Mutating a minibinder against a GST N-terminal domain-containing protein

The target is a GST N-terminal domain-containing protein from Oceanicoccus.

Target sequence: MNKKAKNFIPLILFIAVFLLLQNWWRVDLVLNPISTESINEEAVVMYSTNWCPYCRKARLFFRQANIPYTEYDVEKSARAYEEYQRISGRGVPVIVIGDKVVQGFDKQAIRRALADNNP

Starting minibinder sequence: SKGEFKKALEKIFKRYKSMGYSPENAFEYTFPPGMYAIMGLMIKKIVLDEEGKLSKKELKEYDEEIAQRIKDLIEFTKDYIEYMKELKKAQ

Backbone model:
């Protein structure tokens, strides 16, 4: 019994460190809140798919930051796919904030685009 | 082996940058797969050891490769941090 536990302890510790690092963005949001008072509900648009892991991460980020957004699935809507192509989308997600197009789930680019769109 | 895992991480990081991702986003897309690869190697070692398929020499080789990959990941991360500091100085 103790031999099996000793084999798993380094793995469990490594997983714990990984989980702490992967959730650091939640602590960052508490320490550096994003102002949402001037963000209207149509200012942020995300082009996504339902299978995309980084789209899932973006949804969690917007939810915890209280950022309202509209989401279009580029595989389910031909109109969404056409707009995605027009803005030169490269992969998913692609996040549009005002006139800024953010390729991928890029938290710093999102913060900068929100700040620029909030005169 | 020494530095091979780091080179693989660097290749993935550079690929994300070439696709138009920021350095920060490229790092965030590269680091979790690096951690998963190390976890996978740890799990493989445990499974083979429980099945009695590893000699003492092979167990040591697994431990050394795992430790080297962790070191490679840390060094990749340090290089990334230094790179970001240099970018901010250039602004």
């Amino acid at each position: 019994m103790n031999k099996k536990a000793k084999n798993f302890i380094p793995l469990i510790l490594f997983i714990a460190v990984f989980l702490l690092l992967q959730n650091w963005w939640r602590v960052d949001l508490v320490l550096n809140p994003i102002s949402t008072e001037s963000i209207n509900e149509e200012a942020v648009v995300m082009y996504s798919t339902n299978w995309c892991p980084y789209c899932r991460k973006a949804r969690l980020f917007f939810r915890q930051a209280n950022i309202p957004y509209t989401e279009y699935d580029v595989e389910k809507s031909a109109r969404a796919y056409e707009e995605y192509q027009r803005i030169s989308g490269r992969g998913v997600p692609v996040i549009v904030i005002g006139d800024k197009v953010v390729q991928g789930f890029d938290k710093q680019a999102i913060r900068r685009a929100l700040a620029d769109n909030n005169p | 082996s020494k530095g091979e895992f780091k080179k693989a991480l660097e290749k993935i990081f550079k690929r994300y940058k070439s696709m138009g991702y920021s350095p920060e986003n490229a790092f965030e897309y590269t680091f979790p797969p690096g951690m998963y690869a190390i976890m996978g190697l740890m799990i493989k070692k445990i499974v083979l050891d429980e099945e009695g398929k590893l000699s003492k020499k092979e167990l040591k080789e697994y431990d050394e490769e795992i430790a080297q990959r962790i070191k490679d990941l840390i060094e990749f991360t340090k290089d990334y941090i230094e790179y970001m500091k240099e970018l901010k100085k250039a602004q």

All structures and outcomes here are computed rather than measured, with each predicted complex scored where the two proteins meet.

The first step is Ser18Phe, in the binder's first helix, and predicted affinity falls sharply. The serine only grazes target Arg90, and with phenylalanine the binder can no longer be placed reliably. The ring may be too bulky here, though no trustworthy structure shows this. The starting design remains the parent.

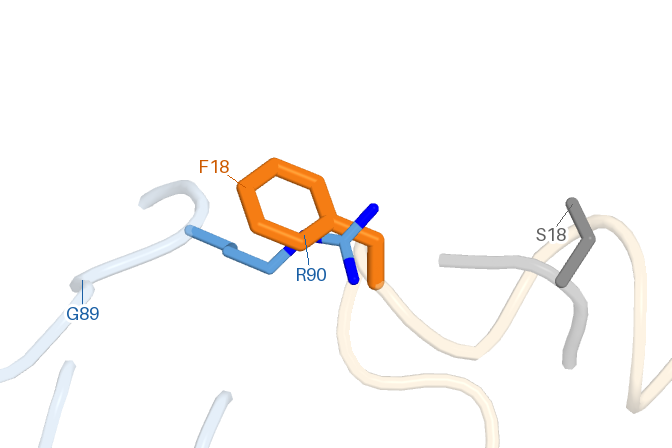
Ser18Phe, overlaid on the parent's pose near target Gly89 and Arg90, with the old side chain gray, the new one orange and target residues blue. The close-ups each come from a single predicted structure, whose polar contacts are dashed; the text counts only contacts that most of the models share.

Asp49Ser, in the binder's second helix, leaves predicted affinity essentially unchanged. The aspartate hydrogen-bonds to target Asn7, while the shorter serine makes no lasting contact, so that bond seems to contribute little. The parent keeps Asp49.

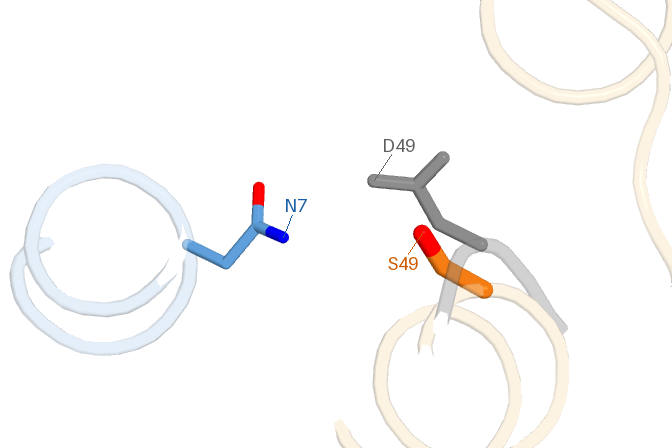
Asp49Ser beside target Asn7.

Glu28Tyr, earlier in the same helix, is predicted to be severely damaging. The glutamate forms a salt bridge with target Lys107, which a neutral aromatic ring cannot replace. No dependable binding mode emerges, so lost charge and added bulk are both possible causes. Glu28 stays.

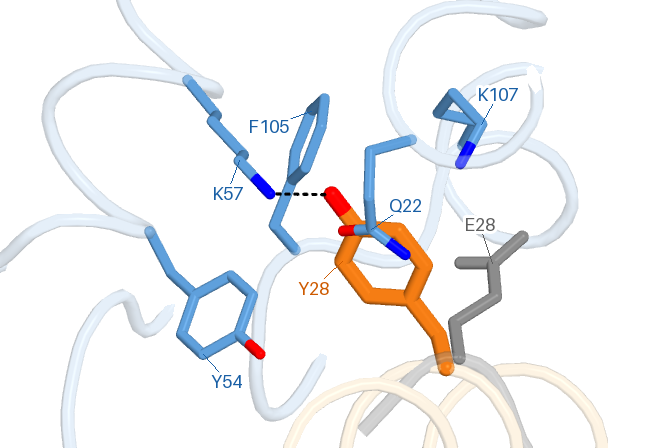
Glu28Tyr with target Gln22, Tyr54, Lys57, Phe105 and Lys107.

The next step combines Tyr29Phe, Tyr36Gln and Ile38Ala in the second helix, and the result is inferior by the score. Phe29 retains the contact with target Tyr54 and adds a backbone hydrogen bond to it, but without the hydroxyl it loses the bond to the target's Phe105 backbone. Gln36 and Ala38 still touch target Phe18 and Phe14, respectively, with less nonpolar surface to offer. Any of the three could be responsible, and none is kept.

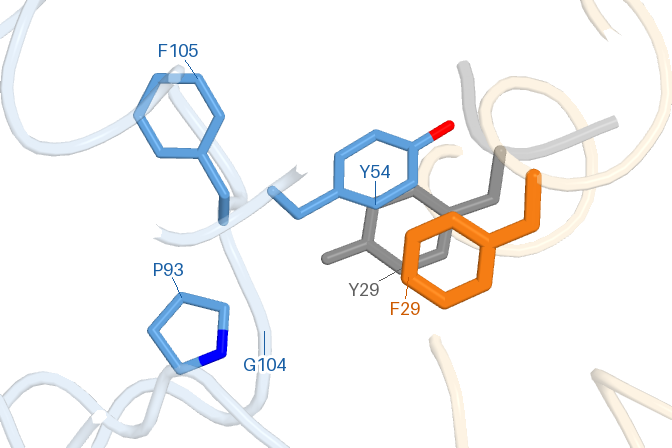
Tyr29Phe among target Tyr54, Pro93, Gly104 and Phe105.

With Asn25Thr, near the start of the second helix, the modelled interface improves. Asparagine merely rests against target Asp106, whereas threonine hydrogen-bonds to it, its hydroxyl being a good donor for a carboxylate. Binder Met19 and Tyr21 also gain hydrogen bonds to target Arg90, suggesting that this whole end settles more closely. This design becomes the parent.

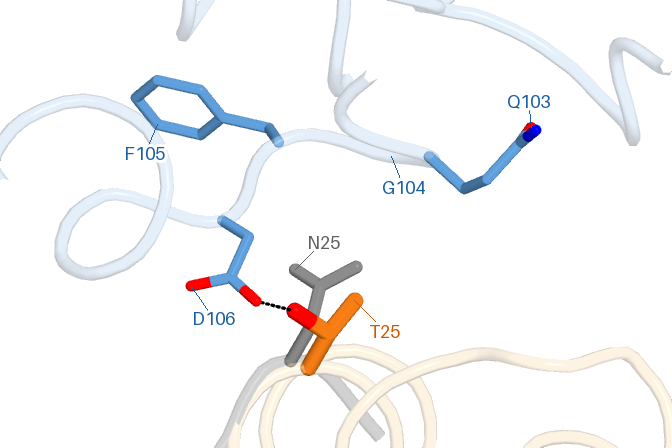
Asn25Thr beside the target stretch from Gln103 to Asp106.

Ile46Val, far along the second helix, is predicted to be tolerated, with no real gain. Isoleucine touches target Asn7, Phe8 and Leu11, while valine, one carbon smaller, reaches only Phe8. Binder Pro32 also loses contact with target Phe18. These contacts appear dispensable, but the parent is unchanged.

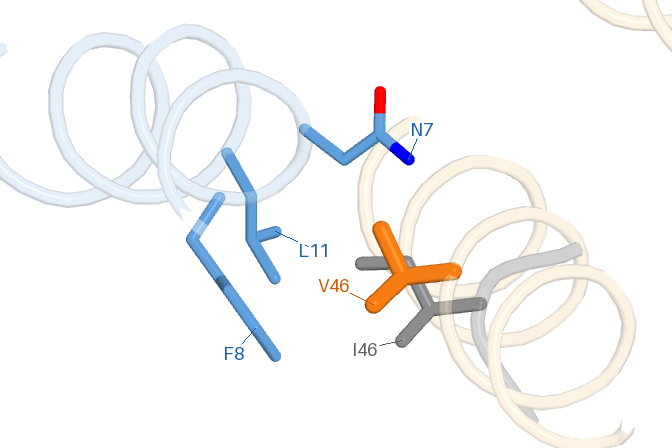
Ile46Val facing target Asn7, Phe8 and Leu11.

Glu28Asp, Pro32Arg and Met35Val come together in the second helix, and the predicted effect is strongly negative. Asp28 engages target Tyr54 but loses the Lys107 salt bridge, probably for lack of reach. Arg32 hydrogen-bonds to target Gln22 and Tyr54, yet brings a positive charge near Lys57. Val35 still meets target Phe14 and Phe18. Binder Thr25 and Tyr29 also lose their hydrogen bonds to the target. The charge arrangement is a plausible culprit, although no mutation is isolated, and all are discarded.

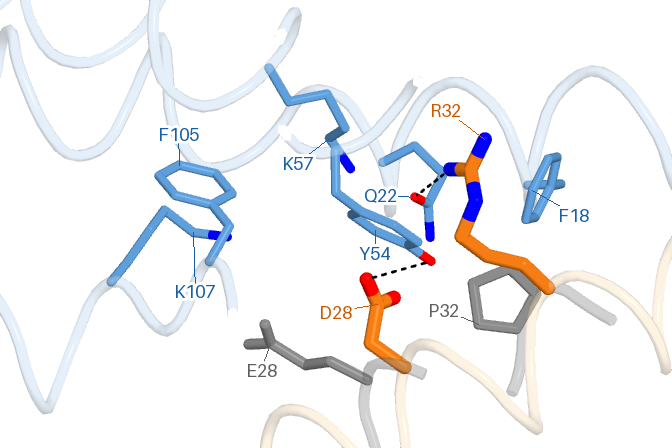
Pro32Arg and Glu28Asp with target Phe18, Gln22, Tyr54, Lys57, Phe105 and Lys107.

Ile46Asn scores about level with the parent. The asparagine gives up target Leu11, keeps Phe8 and hydrogen-bonds to the Asn7 backbone. Since both valine and a polar amide serve here, the position seems permissive. Isoleucine is retained.

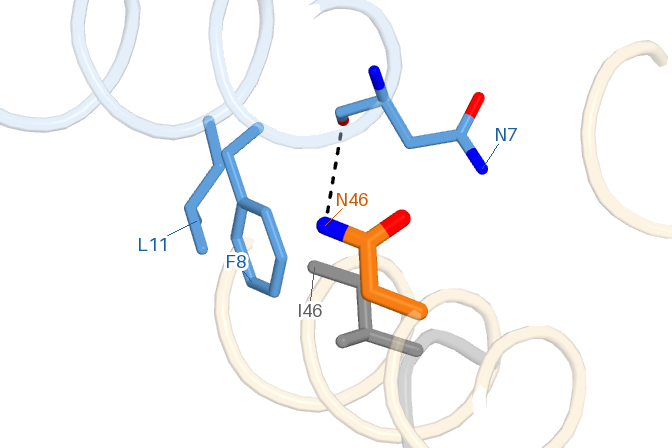
Ile46Asn near target Asn7, Phe8 and Leu11.

In the binder's third helix, Ile70Tyr makes no appreciable difference to predicted affinity. Both side chains lie against target Phe14, and the larger ring finds no additional partner. The mutation is not adopted.

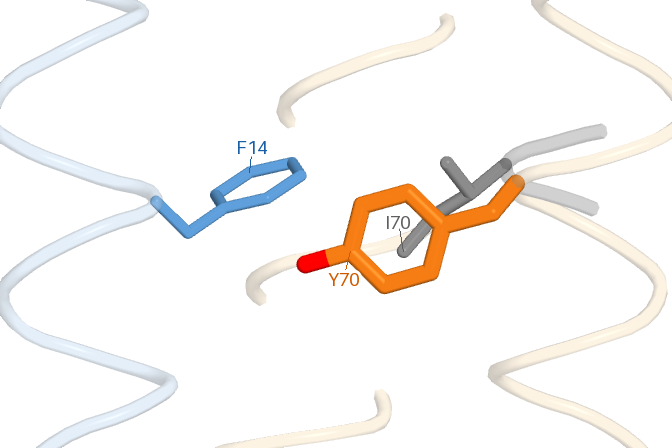
Ile70Tyr next to target Phe14.

With Glu28Met, the modelled interface deteriorates badly. Methionine keeps the backbone hydrogen bond that this parent makes to target Tyr54 and nestles against Tyr54 and Phe105, but the Lys107 salt bridge disappears. Binder Glu24 also comes close to the similarly charged target Asp106. Nonpolar contact apparently cannot substitute for a well-placed carboxylate, and the parent keeps its glutamate.

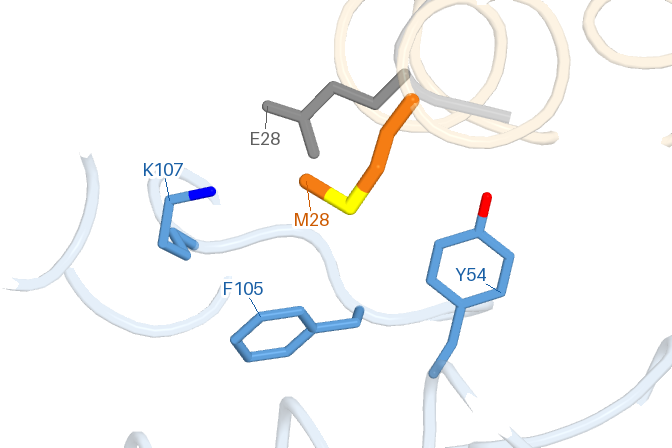
Glu28Met among target Tyr54, Phe105 and Lys107.

The predicted effect of Lys45Asn, in the second helix, is neutral. The lysine only brushes target Asn7 and the asparagine has no consistent partner, so there seems little to lose. Lys45 remains.

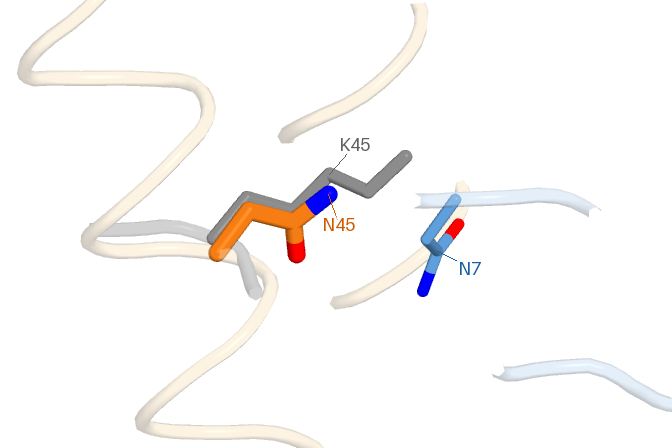
Lys45Asn near target Asn7.

Tyr21Arg, in the loop joining the binder's first two helices, lowers predicted affinity. The tyrosine lies across target Gln103 and Gly104 and hydrogen-bonds to the Arg90 backbone. Arginine trades these contacts for a bond to the Gln103 backbone, and binder Met19 lets go of Arg90 too. Despite new contacts nearby, the flat ring seems the better fit against this stretch, and it stays.

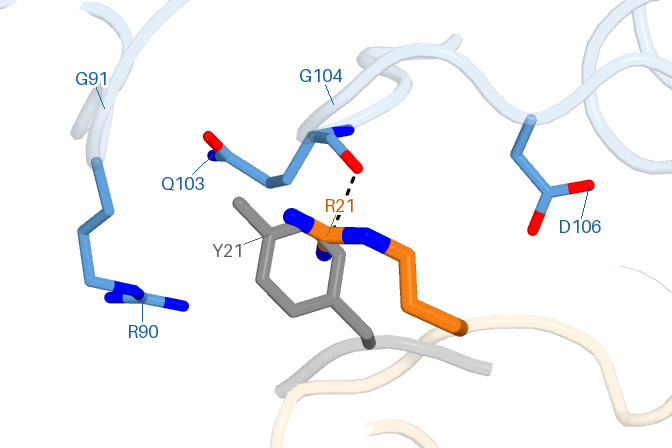
Tyr21Arg with target Arg90, Gly91, Gln103, Gly104 and Asp106.

Met42Leu, in the second helix, is inferior to the parent by the score. Methionine spans target Leu11 and Phe14, whereas leucine touches Pro10 and Leu11, and binder Ile70 also loses Phe14. The longer, unbranched chain probably helps enclose that ring in a way leucine cannot. Met42 is kept.

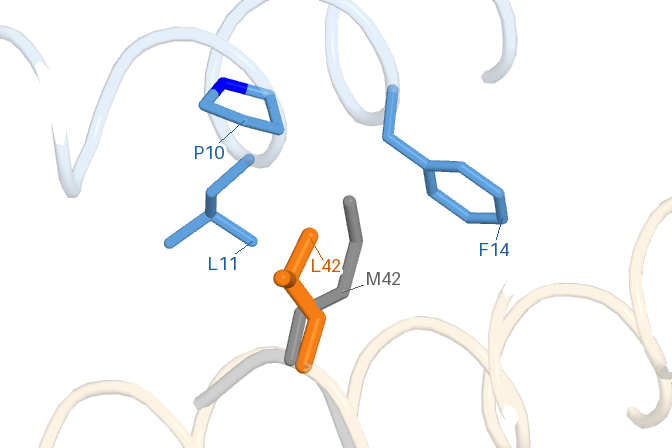
Met42Leu against target Pro10, Leu11 and Phe14.

Pro32Asp is predicted to be advantageous. Proline offers only nonpolar contact, here with target Phe18 and Gln22. Aspartate instead hydrogen-bonds to Gln22 and Tyr54 and forms a salt bridge with Lys57, while binder Glu28 gains contact with Tyr54 and its own bridge to Lys57. The earlier arginine reached the same hydrogen-bond partners, so the negative charge is a likely advantage, and removing a proline may also ease the helix. This is the new parent.

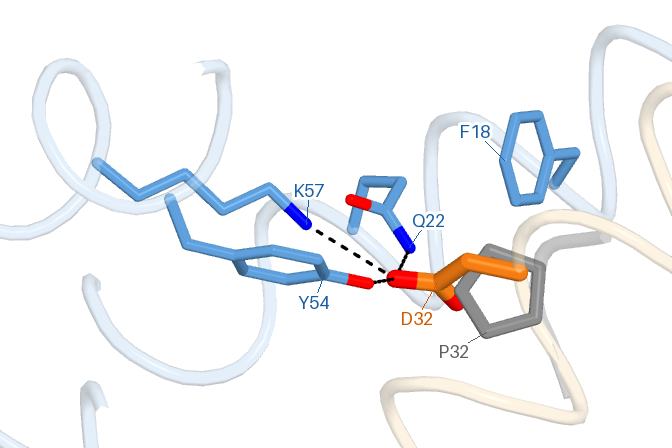
Pro32Asp among target Phe18, Gln22, Tyr54 and Lys57.

Met35Val, Met39Phe and Asp49Glu, all in the second helix, together make predicted affinity fall steeply. Val35 retains target Phe14 and Phe18, but Phe39 loses Phe18, keeping Phe14 and Ile15. Glu49 forfeits the aspartate's Asn7 hydrogen bond and the salt bridge it makes with target Lys3 in this parent. Binder Met42, Ile43 and Ile46 also shed contacts, as though stiffer side chains prevent the helix from seating. The blame cannot be divided, and the set is dropped.

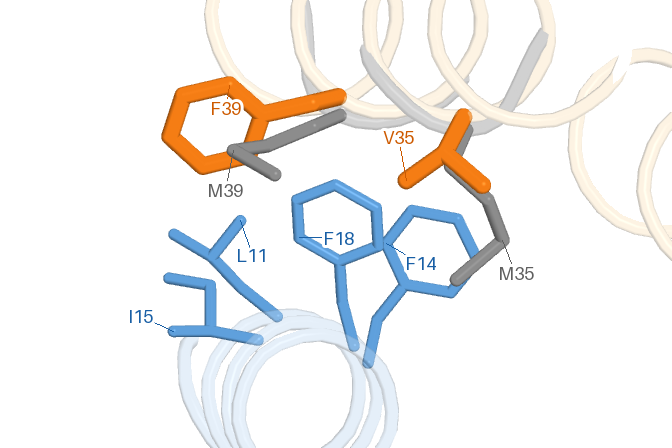
Met39Phe and Met35Val facing target Leu11, Phe14, Ile15 and Phe18.

Ser18Glu in the first helix, with Phe31Leu and Gly40Lys in the second, gives a design that is superior by the score. Positions 18 and 40 have no stable target contact before or after. Leu31 only skims target Leu21, which the phenylalanine rested against, and binder Met35 now reaches that leucine. The contacts explain little of the gain. Replacing glycine may steady the helix, but no single mutation can be credited. All three pass into the parent.

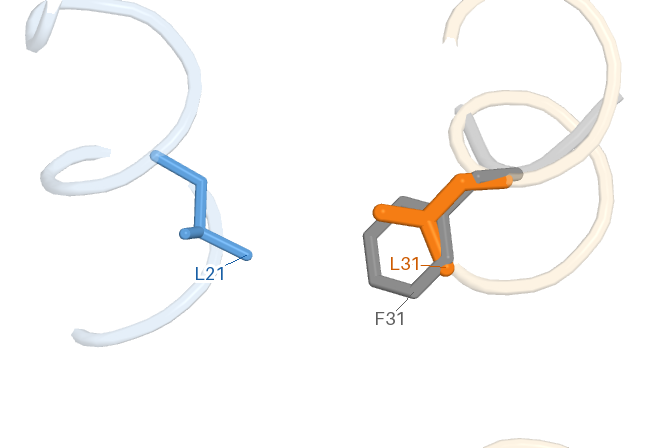
Phe31Leu beside target Leu21.

Thr25His has a strongly negative predicted effect. Histidine spreads over target Gly104, Phe105 and Asp106 and bonds to the Phe105 backbone, but threonine's hydrogen bond to Asp106 is gone. Binder Glu28 loses its bridge to target Lys57, and binder Tyr36 loses target Phe18. The ring probably displaces the helix where the smaller asparagine and threonine fit. Thr25 stays.

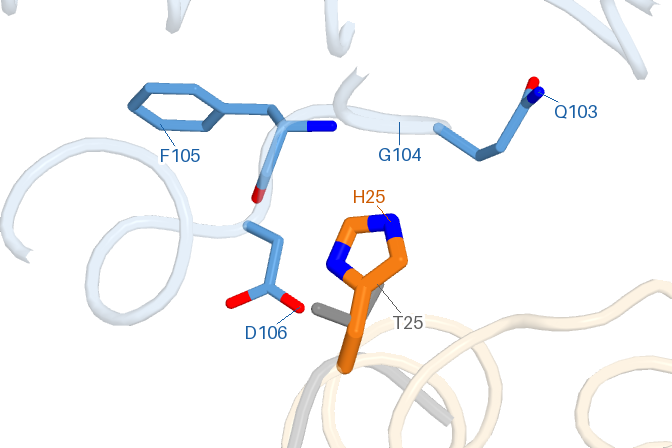
Thr25His alongside target Gln103, Gly104, Phe105 and Asp106.

The best design overall carries Ser18Glu, Asn25Thr, Phe31Leu, Pro32Asp and Gly40Lys. It is far superior to the starting design by the score, and its interface is predicted with confidence.

Final sequence: SKGEFKKALEKIFKRYKEMGYSPETAFEYTLDPGMYAIMKLMIKKIVLDEEGKLSKKELKEYDEEIAQRIKDLIEFTKDYIEYMKELKKAQ

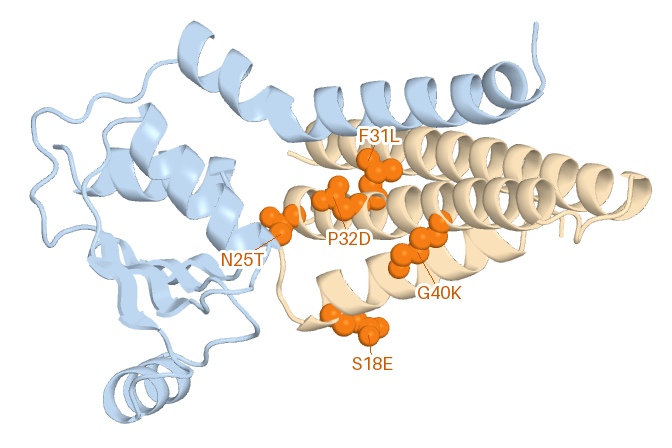
The final complex, with the target pale blue, the binder pale orange and side chains that differ from the start as orange spheres.

The predictions favor a binder whose long second helix matches two kinds of target surface. On the polar side, they favor Glu28 and Asp32 facing target Lys57, Lys107, Tyr54 and Gln22, and a small hydrogen-bond donor, Thr25, facing target Asp106. Binder Tyr21 suits the target's Arg90 backbone, Gln103 and Gly104. Binder Tyr29, which bonds to the target's Phe105 backbone, looks worth keeping, though it was changed only in combination.

Along the target's nonpolar helix, Leu11, Phe14, Ile15, Phe18 and Leu21 are covered by binder Met35, Tyr36, Ile38, Met39, Met42, Ile43 and Ile70. Flexible methionines appear to suit this surface, with direct evidence only at position 42. Binder positions 45, 46, 49 and 70 tolerate the single mutations tried, without gain. The models argue against losing the glutamate at 28, large rings at 18 or 25, arginine at 21 and leucine at 42, and more tentatively against a positive charge at 32.